An arginine on a surface loop is the most distinctive residue of this site on PurS, a subunit of phosphoribosylformylglycinamidine synthase from a Nitrososphaerota archaeon. Near it lie prolines, leucines, a valine and exposed backbone groups. The binder is an 89-residue helical miniprotein that meets this surface with its first two helices. All structures and binding effects described here are computed predictions, not measurements.

Target sequence: MTTVSEFKIDLLISPKPELRNPEGDTILQDLLLRNNFDYVTSVSVSKVIQLIVKADDLDDAKNKATIICDELRLYNPLVSSCTIRGTE

Starting binder sequence: SQERYEKLIDELSEQLEEIIRKKTKNIKFRIAQSLGDFLLVFNSAAADGAVSEKMLGRLREALAKVDAGGYASTPEARSYRRQAAKFLQ

Modelled complex:
Amino acid sequence: MTTVSEFKIDLLISPKPELRNPEGDTILQDLLLRNNFDYVTSVSVSKVIQLIVKADDLDDAKNKATIICDELRLYNPLVSSCTIRGTE
Amino acid sequence: SQERYEKLIDELSEQLEEIIRKKTKNIKFRIAQSLGDFLLVFNSAAADGAVSEKMLGRLREALAKVDAGGYASTPEARSYRRQAAKFLQ
């Protein structure tokens, strides 16, 4: 039996570690530390692009999403990285 | 370091020039992306006290090119442009 399903794939686009995310720094300094959540040492804010991908299985969907992210340059590797996450 | 930030801004400037030169169909998306990248680097450099006059010159040139073409036309791009312009006062 052959099925073609839809898979939810998240493209997590995060700033490179050496670049400071001002929104993350504001959350850490102005909200977390001021309210005694001082066991948090770092905050970073990232972008998620969610794709619904028709594919044979999850691995196929991830491969298609990787091709899309890289070939269309949905992120800029000079300043960020892209991580592929899949869910059904 | 200031030198690393200057190199990043130089590379981002070259990317922006290429985007405009190619006149791609998705130019609005690429301009928003480019302005966001400039803003990320500038915010990081500012946090380190490392914003240089060279970086400011590059930003001024970038915004002028974007303005000349009317390329900051989406809400996201307009917001990023406004935030970036604050570095130039």
């Amino acid at each position: 039996m052959t099925t073609v399903s839809e898979f939810k794939i998240d493209l997590l686009i995060s700033p490179k570690p050496e670049l400071r995310n001002p929104e993350g720094d504001t959350i850490l300094q102005d909200l977390l530390l001021r309210n005694n959540f001082d066991y948090v040492t770092s905050v970073s804010v990232s972008k998620v692009i969610q794709l619904i991908v028709k594919a044979d299985d999850l691995d196929d969907a991830k491969n298609k999403a990787t091709i899309i992210c890289d070939e269309l340059r949905l992120y800029n590797p000079l300043v960020s990285s892209c991580t592929i996450r899949g869910t059904e | 370091s200031q030198e690393r930030y200057e190199k990043l801004i130089d590379e981002l400037s070259e990317q922006l020039e290429e985007i405009i030169r190619k006149k791609t169909k998705n130019i609005k998306f690429r301009i928003a992306q480019s302005l966001g990248d400039f803003l990320l680097v500038f915010n990081s450099a500012a946090a380190d006290g490392a914003v240089s006059e060279k970086m400011l010159g590059r930003l001024r040139e970038a915004l002028a090119k974007v303005d000349a073409g009317g390329y900051a036309s989406t809400p996201e791009a307009r917001s990023y442009r406004r935030q970036a312009a604050k570095f130039l006062q």

With the mutation of binder aspartate 48 to glutamate, predicted affinity stays about where it was. Asp48, in the second helix, forms a salt bridge with target Arg20, while the longer glutamate finds no steady partner. The bridge may add little, perhaps because water competes for both charges. The starting design remains the best design so far.

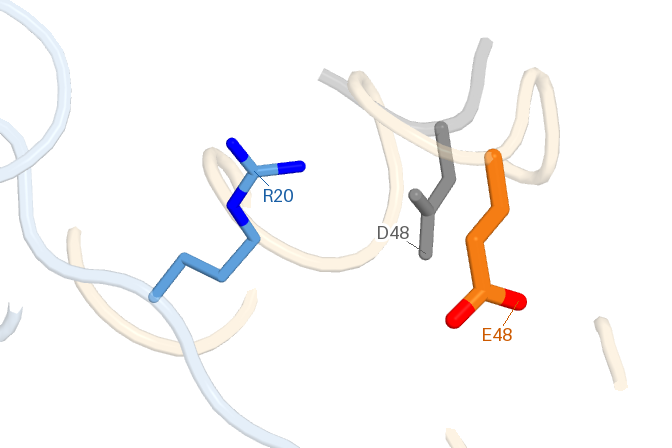
Binder aspartate 48 to glutamate beside target Arg20, with the old side chain gray, the new one orange and target residues blue. Each close-up shows one of several predicted models, with close polar atoms joined by dashes; the text counts only contacts that most of the models share.

Modelled binding after mutating leucine 8 to serine and valine 41 to alanine is much weaker. In the first helix, Leu8 grazes target Leu19 and Leu78; in the second, Val41 grazes target Val79. The variant cannot be placed reliably on the target. Such light contacts hardly explain the loss, so these hydrophobic side chains may also support the binder's fold.

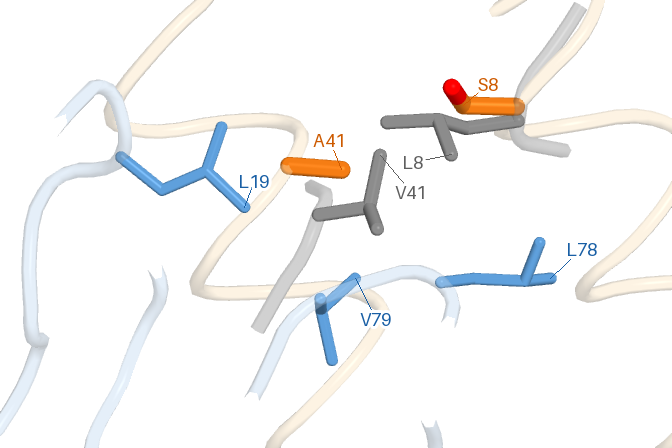
Binder leucine 8 to serine and valine 41 to alanine, with target Leu19, Leu78 and Val79.

Introducing the mutation of aspartate 37 to valine lowers the computed affinity sharply. From the second helix, Asp37 hydrogen-bonds to target Asn76 and rests against that residue and Val79. Valine cannot supply the bond and is less suited to a helix, which may be why no dependable complex emerges.

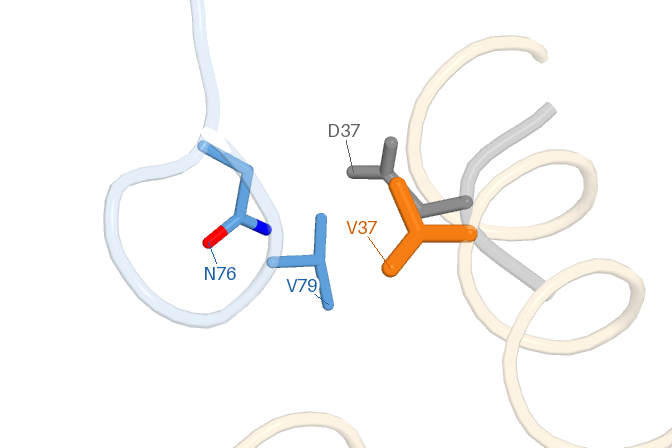
Binder aspartate 37 to valine, with target Asn76 and Val79.

The variant combining arginine 30 to isoleucine with leucine 40 to lysine is classed as affinity-reducing in the prediction. Both sites are in the second helix, where Arg30 hydrogen-bonds to the backbone of target Leu72 and Arg73, and Leu40 nestles among target Pro15, Leu19 and Val79. The variant's position on the target is uncertain. Removing a hydrogen-bond donor and putting a charge in a hydrophobic patch could each be costly.

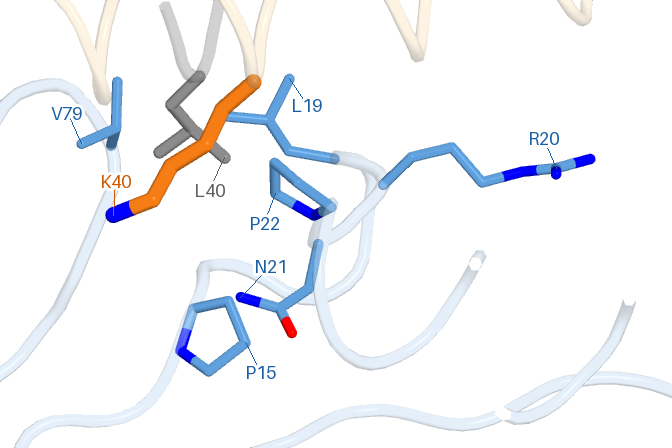
Binder leucine 40 to lysine, with target Pro15, Leu19, Pro22 and Val79.

With alanine 47 mutated to isoleucine, predicted affinity rises. Ala47, in the second helix, touches only target Arg20, whereas isoleucine also reaches Pro22 and Asp25, plausibly covering more of the target's surface. Elsewhere, binder Tyr5 gains contact with target Leu19, and binder Gln33 loses its bond to the backbone of target Leu74. This variant becomes the best design so far.

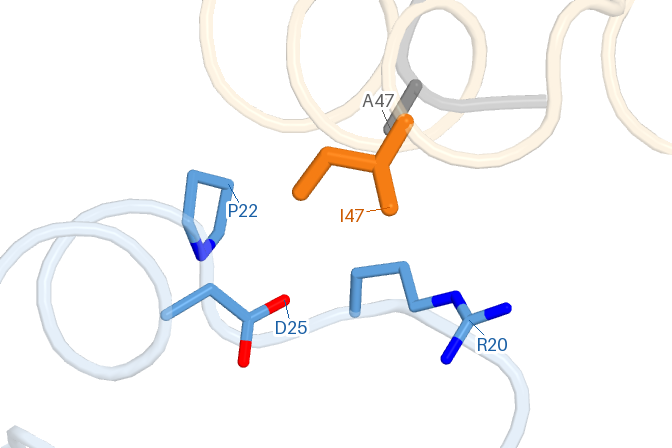
Binder alanine 47 to isoleucine, with target Arg20, Pro22 and Asp25.

Binding after the mutation of leucine 40 to valine is predicted to be weaker. Leucine fits against target Pro15, Leu19, Pro22 and Val79, but the shorter valine only brushes Leu19 and Val79. Binder Tyr5 and Leu12 also lose contacts, although binder Arg4 engages target Glu18. The patch appears to need reach as well as hydrophobicity.

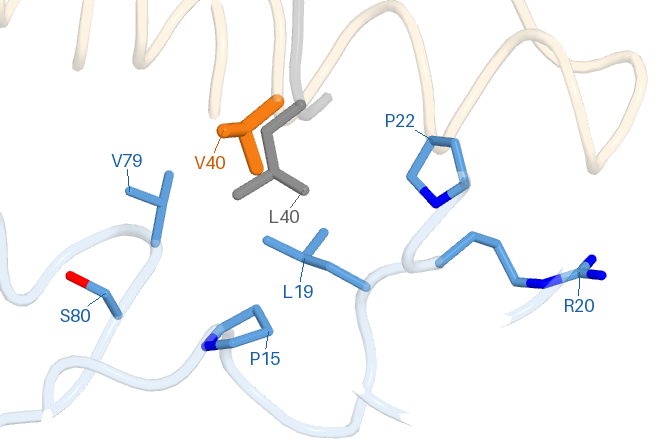
Binder leucine 40 to valine, with target Pro15, Leu19, Pro22 and Val79.

Once glutamine 15 to asparagine and asparagine 43 to valine are introduced, modelled affinity falls steeply. Gln15, in the first helix, hydrogen-bonds to target Asn76 and lies against Leu78, while Asn43, in the second, meets target Pro22. The variant has no convincing bound arrangement. A shorter amide may fail to reach Asn76, but the valine could equally be responsible.

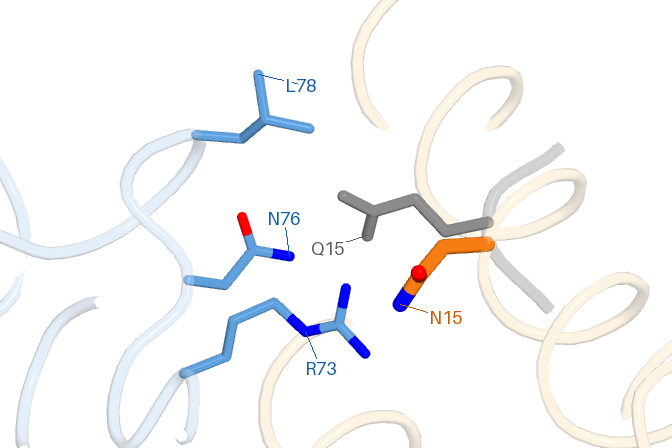
Binder glutamine 15 to asparagine, with target Arg73, Asn76 and Leu78.

The prediction classes arginine 30 to methionine as affinity-reducing. Methionine lies against target Arg73 but gives up the arginine's hydrogen bonds to the backbone of Leu72 and Arg73. Packing alone seems a poor substitute where the target offers backbone carbonyls.

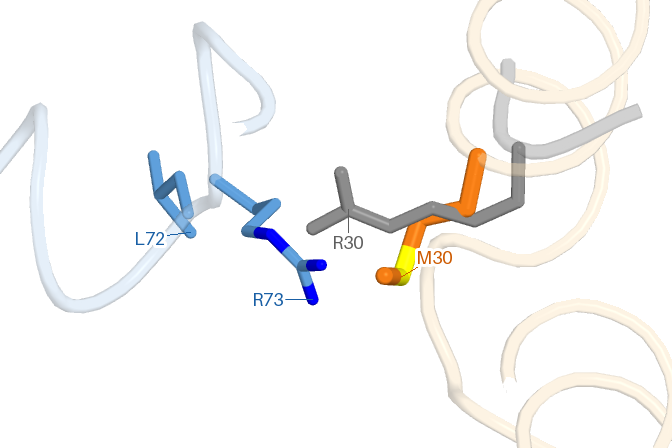
Binder arginine 30 to methionine, with target Leu72 and Arg73.

With arginine 30 mutated to tyrosine, the computed affinity increases. Tyrosine keeps a hydrogen bond to the backbone of target Leu72 and adds packing against Leu72 and Arg73. Binder Gln33 also gains a bond to the side chain of target Arg73, and binder Arg4 bonds to the backbone of target Glu18. A hydroxyl on a ring probably suits this spot by providing both a donor and a broad surface. Tyr30 joins Ile47 in the best design so far.

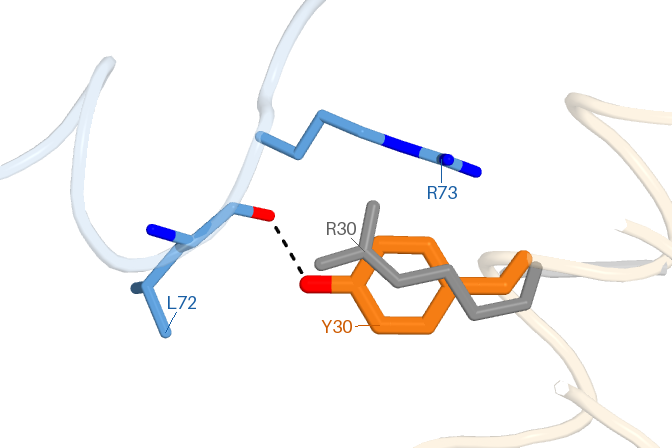
Binder arginine 30 to tyrosine, with target Leu72 and Arg73.

Predicted binding after leucine 12 to threonine and glutamine 33 to tryptophan is far weaker. In the first helix, threonine loses the leucine's contact with target Val79. In the second, tryptophan leans on target Leu74 but forfeits the glutamine's bonds to the backbone and side chain of Arg73. Binder Tyr30 also slips off target Arg73. Either mutation could account for the decline.

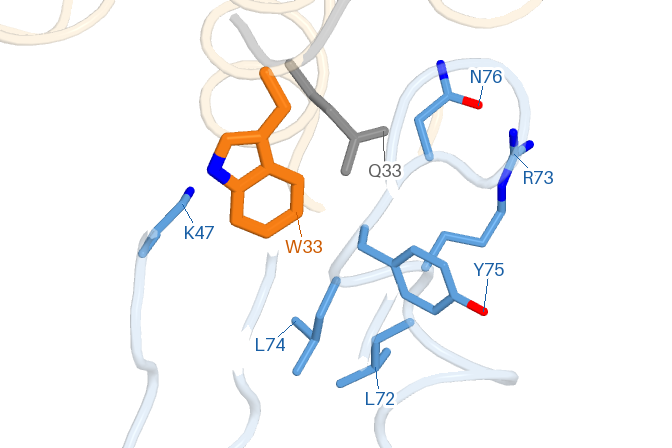
Binder glutamine 33 to tryptophan, with target Arg73, Leu74 and Asn76.

Introducing serine 44 to tyrosine together with aspartate 48 to phenylalanine greatly reduces the expected affinity. Ser44, in the second helix, sits against target Arg20 and hydrogen-bonds to its backbone, and Asp48 pairs with its charge. No reliable complex is found for the variant. Since the salt bridge was lost earlier at little predicted cost, crowding of the loop by the rings is a plausible cause.

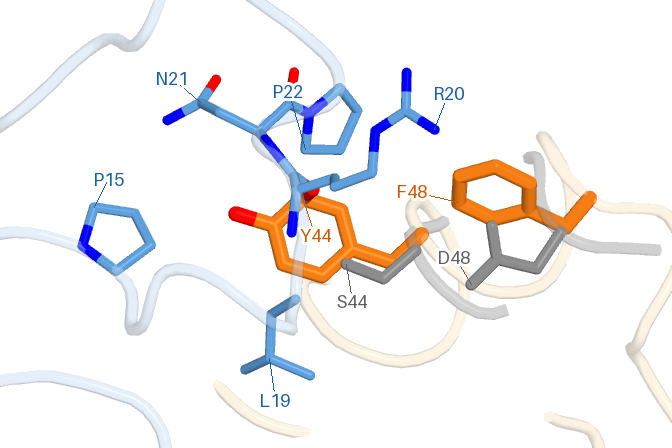
Binder serine 44 to tyrosine and aspartate 48 to phenylalanine, with target Leu19, Arg20 and Pro22.

The variant with tyrosine 5 to methionine and leucine 12 to arginine is predicted to be strongly affinity-reducing. These first-helix residues originally touch target Leu19 and Val79, respectively, and the variant's placement is unresolved. A charge beside Val79 is probably unwelcome, though its effect cannot be separated from the loss of the tyrosine ring.

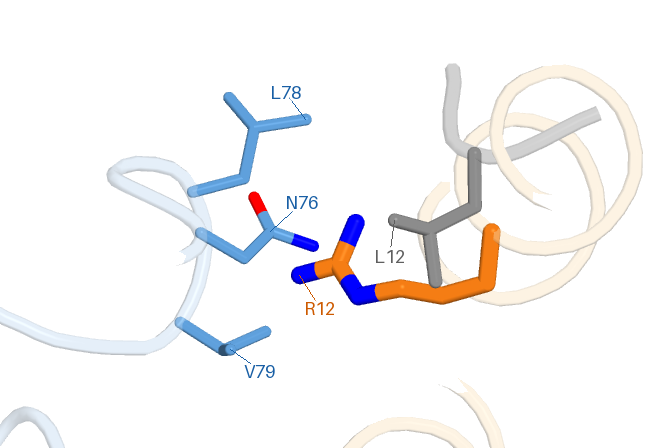
Binder leucine 12 to arginine, with target Asn76, Leu78 and Val79.

With glutamine 33 mutated to asparagine and valine 41 to isoleucine, modelled affinity falls. The shorter amide scarcely reaches target Arg73 and loses its hydrogen bonds. Isoleucine packs more fully than valine, meeting target Leu19 and Val79, but binder Tyr5 and Leu40 lose Leu19, and binder Tyr30 loses Arg73. The new packing apparently does not repay these losses.

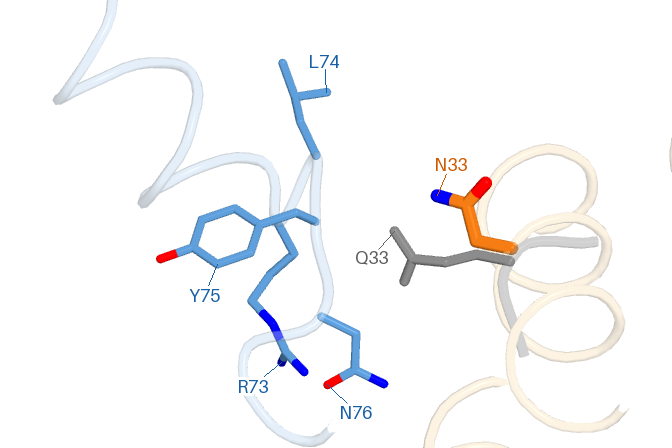
Binder glutamine 33 to asparagine, with target Arg73, Leu74 and Asn76.

Binding after isoleucine 47 to alanine, a return to the starting residue, is computed to be weaker. Alanine retains target Arg20 but gives up Pro22 and Asp25, and binder Arg4, Tyr5 and Tyr30 each lose a contact. Isoleucine's advantage over alanine thus holds with Tyr30 present, so it stays.

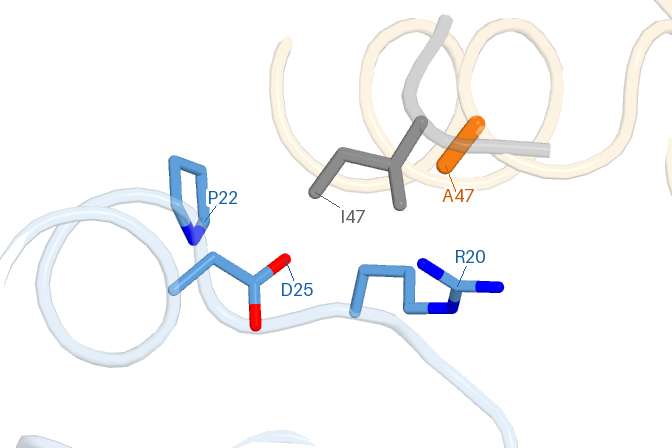
Binder isoleucine 47 to alanine, with target Arg20, Pro22 and Asp25.

When the mutation of glutamate 11 to lysine is introduced, predicted affinity holds roughly steady. Both side chains extend from the first helix to lie against target Leu78, suggesting that their hydrocarbon portions matter more than their charge. Binder Arg4 loses its packing on target Glu18 with little consequence. Glu11 is retained.

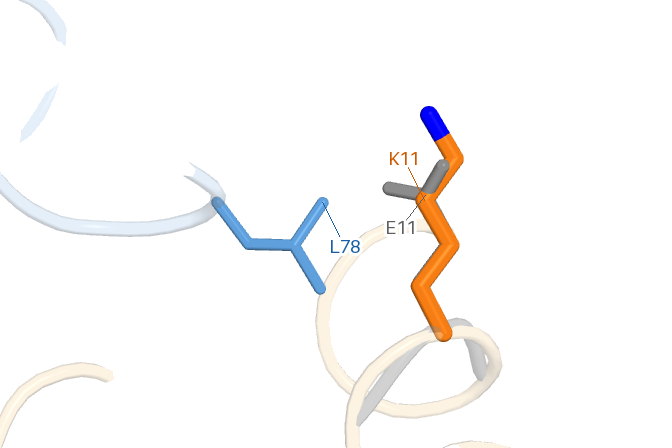
Binder glutamate 11 to lysine, with target Leu78.

The variant pairing isoleucine 47 to glycine with methionine 55 to glutamine is classed as affinity-enhancing in the prediction. Glycine only grazes target Arg20, giving up Pro22 and Asp25, and neither residue at position 55, in the third helix, steadily touches the target. Binder Phe29, Leu39 and Leu40 gain contacts with target Leu74, Pro22 and Arg20, respectively, while binder Arg4, Tyr5 and Leu12 lose contacts. The second helix may settle differently, but the local contacts do not explain the gain, and neither mutation can be credited alone. Both enter the best design so far.

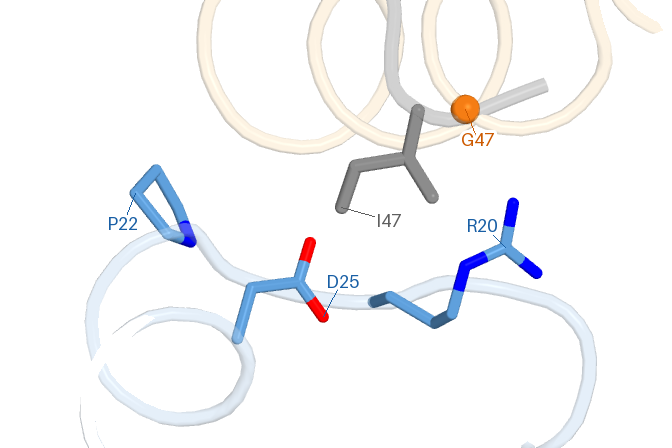
Binder isoleucine 47 to glycine, with target Arg20, Pro22 and Asp25.

With leucine 40 mutated to proline, the expected affinity drops sharply. Leu40 now touches target Pro15, Leu19, Arg20, Asn21 and Val79, and its replacement leaves no trustworthy model of the complex. Proline probably both empties this patch and distorts the helix, since it lacks a backbone amide hydrogen.

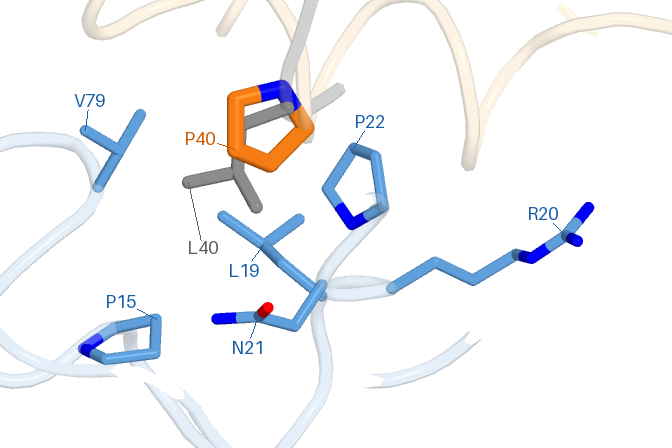
Binder leucine 40 to proline, with target Pro15, Leu19, Arg20, Asn21 and Val79.

Modelled binding after leucine 8 to phenylalanine and tyrosine 30 to phenylalanine is much weaker. Phe8 presses on target Glu18 and Leu19, where leucine only skimmed Leu19 and Leu78. Phe30 touches target Arg73 but has no hydroxyl to bond to the backbone of Leu72. Binder Leu12, Val41 and Ser44 gain packing, while binder Leu39 and Leu40 lose some. The missing bond echoes the methionine variant, although the added bulk at position 8 may also contribute.

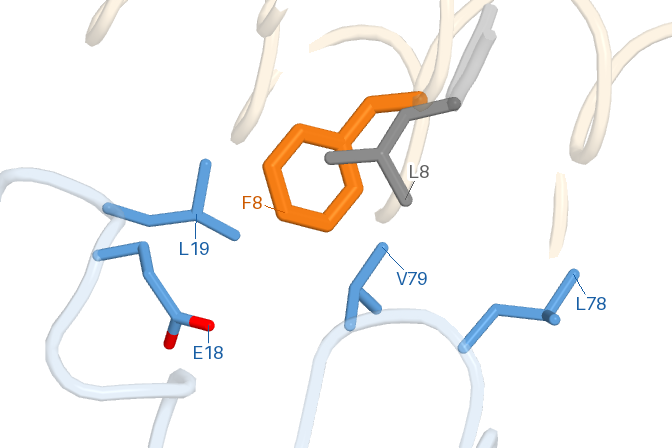
Binder leucine 8 to phenylalanine, with target Glu18, Leu19, Leu78 and Val79.

The best design overall carries arginine 30 to tyrosine, alanine 47 to glycine and methionine 55 to glutamine. It is predicted to bind far better than the starting design, and its interface is modelled with confidence.

Final binder sequence: SQERYEKLIDELSEQLEEIIRKKTKNIKFYIAQSLGDFLLVFNSAAGDGAVSEKQLGRLREALAKVDAGGYASTPEARSYRRQAAKFLQ

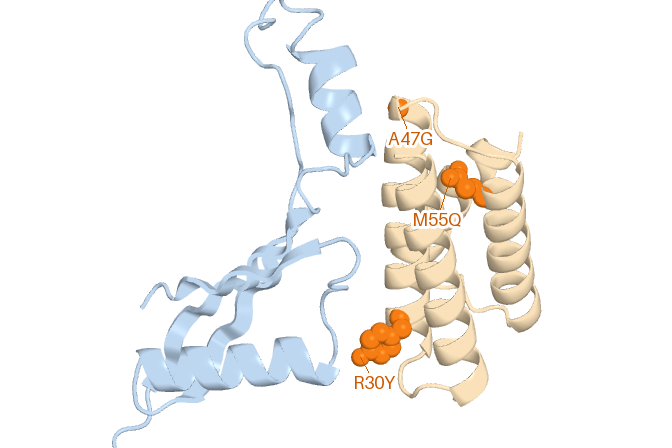
The whole final complex, with the target pale blue, the binder pale orange and side chains that differ from the start as orange spheres.

The predictions favor a binder whose second helix combines hydrophobic packing with well-placed hydrogen bonds. They favor leucine at position 40, filling the patch around target Pro15, Leu19 and Val79, and aspartate at 37, bonding to target Asn76. Position 30 does best with tyrosine, which both packs on target Leu72 and bonds to its backbone. Paired mutations suggest, less firmly, keeping glutamine at 15 and 33 to reach target Asn76 and Arg73, a small serine at 44 beside target Arg20, and leucines at 8 and 12. At position 47, isoleucine is preferred to alanine, yet glycine together with Gln55 does better still, so bulk there is not essential. Position 11 tolerates a charge reversal, and position 48 tolerates glutamate without the salt bridge. The changes to avoid are a shorter, charged or helix-breaking residue at 40, loss of hydrogen bonding at 30, 33 or 37, and a pair of aromatic rings at 44 and 48 against the target's Arg20 loop.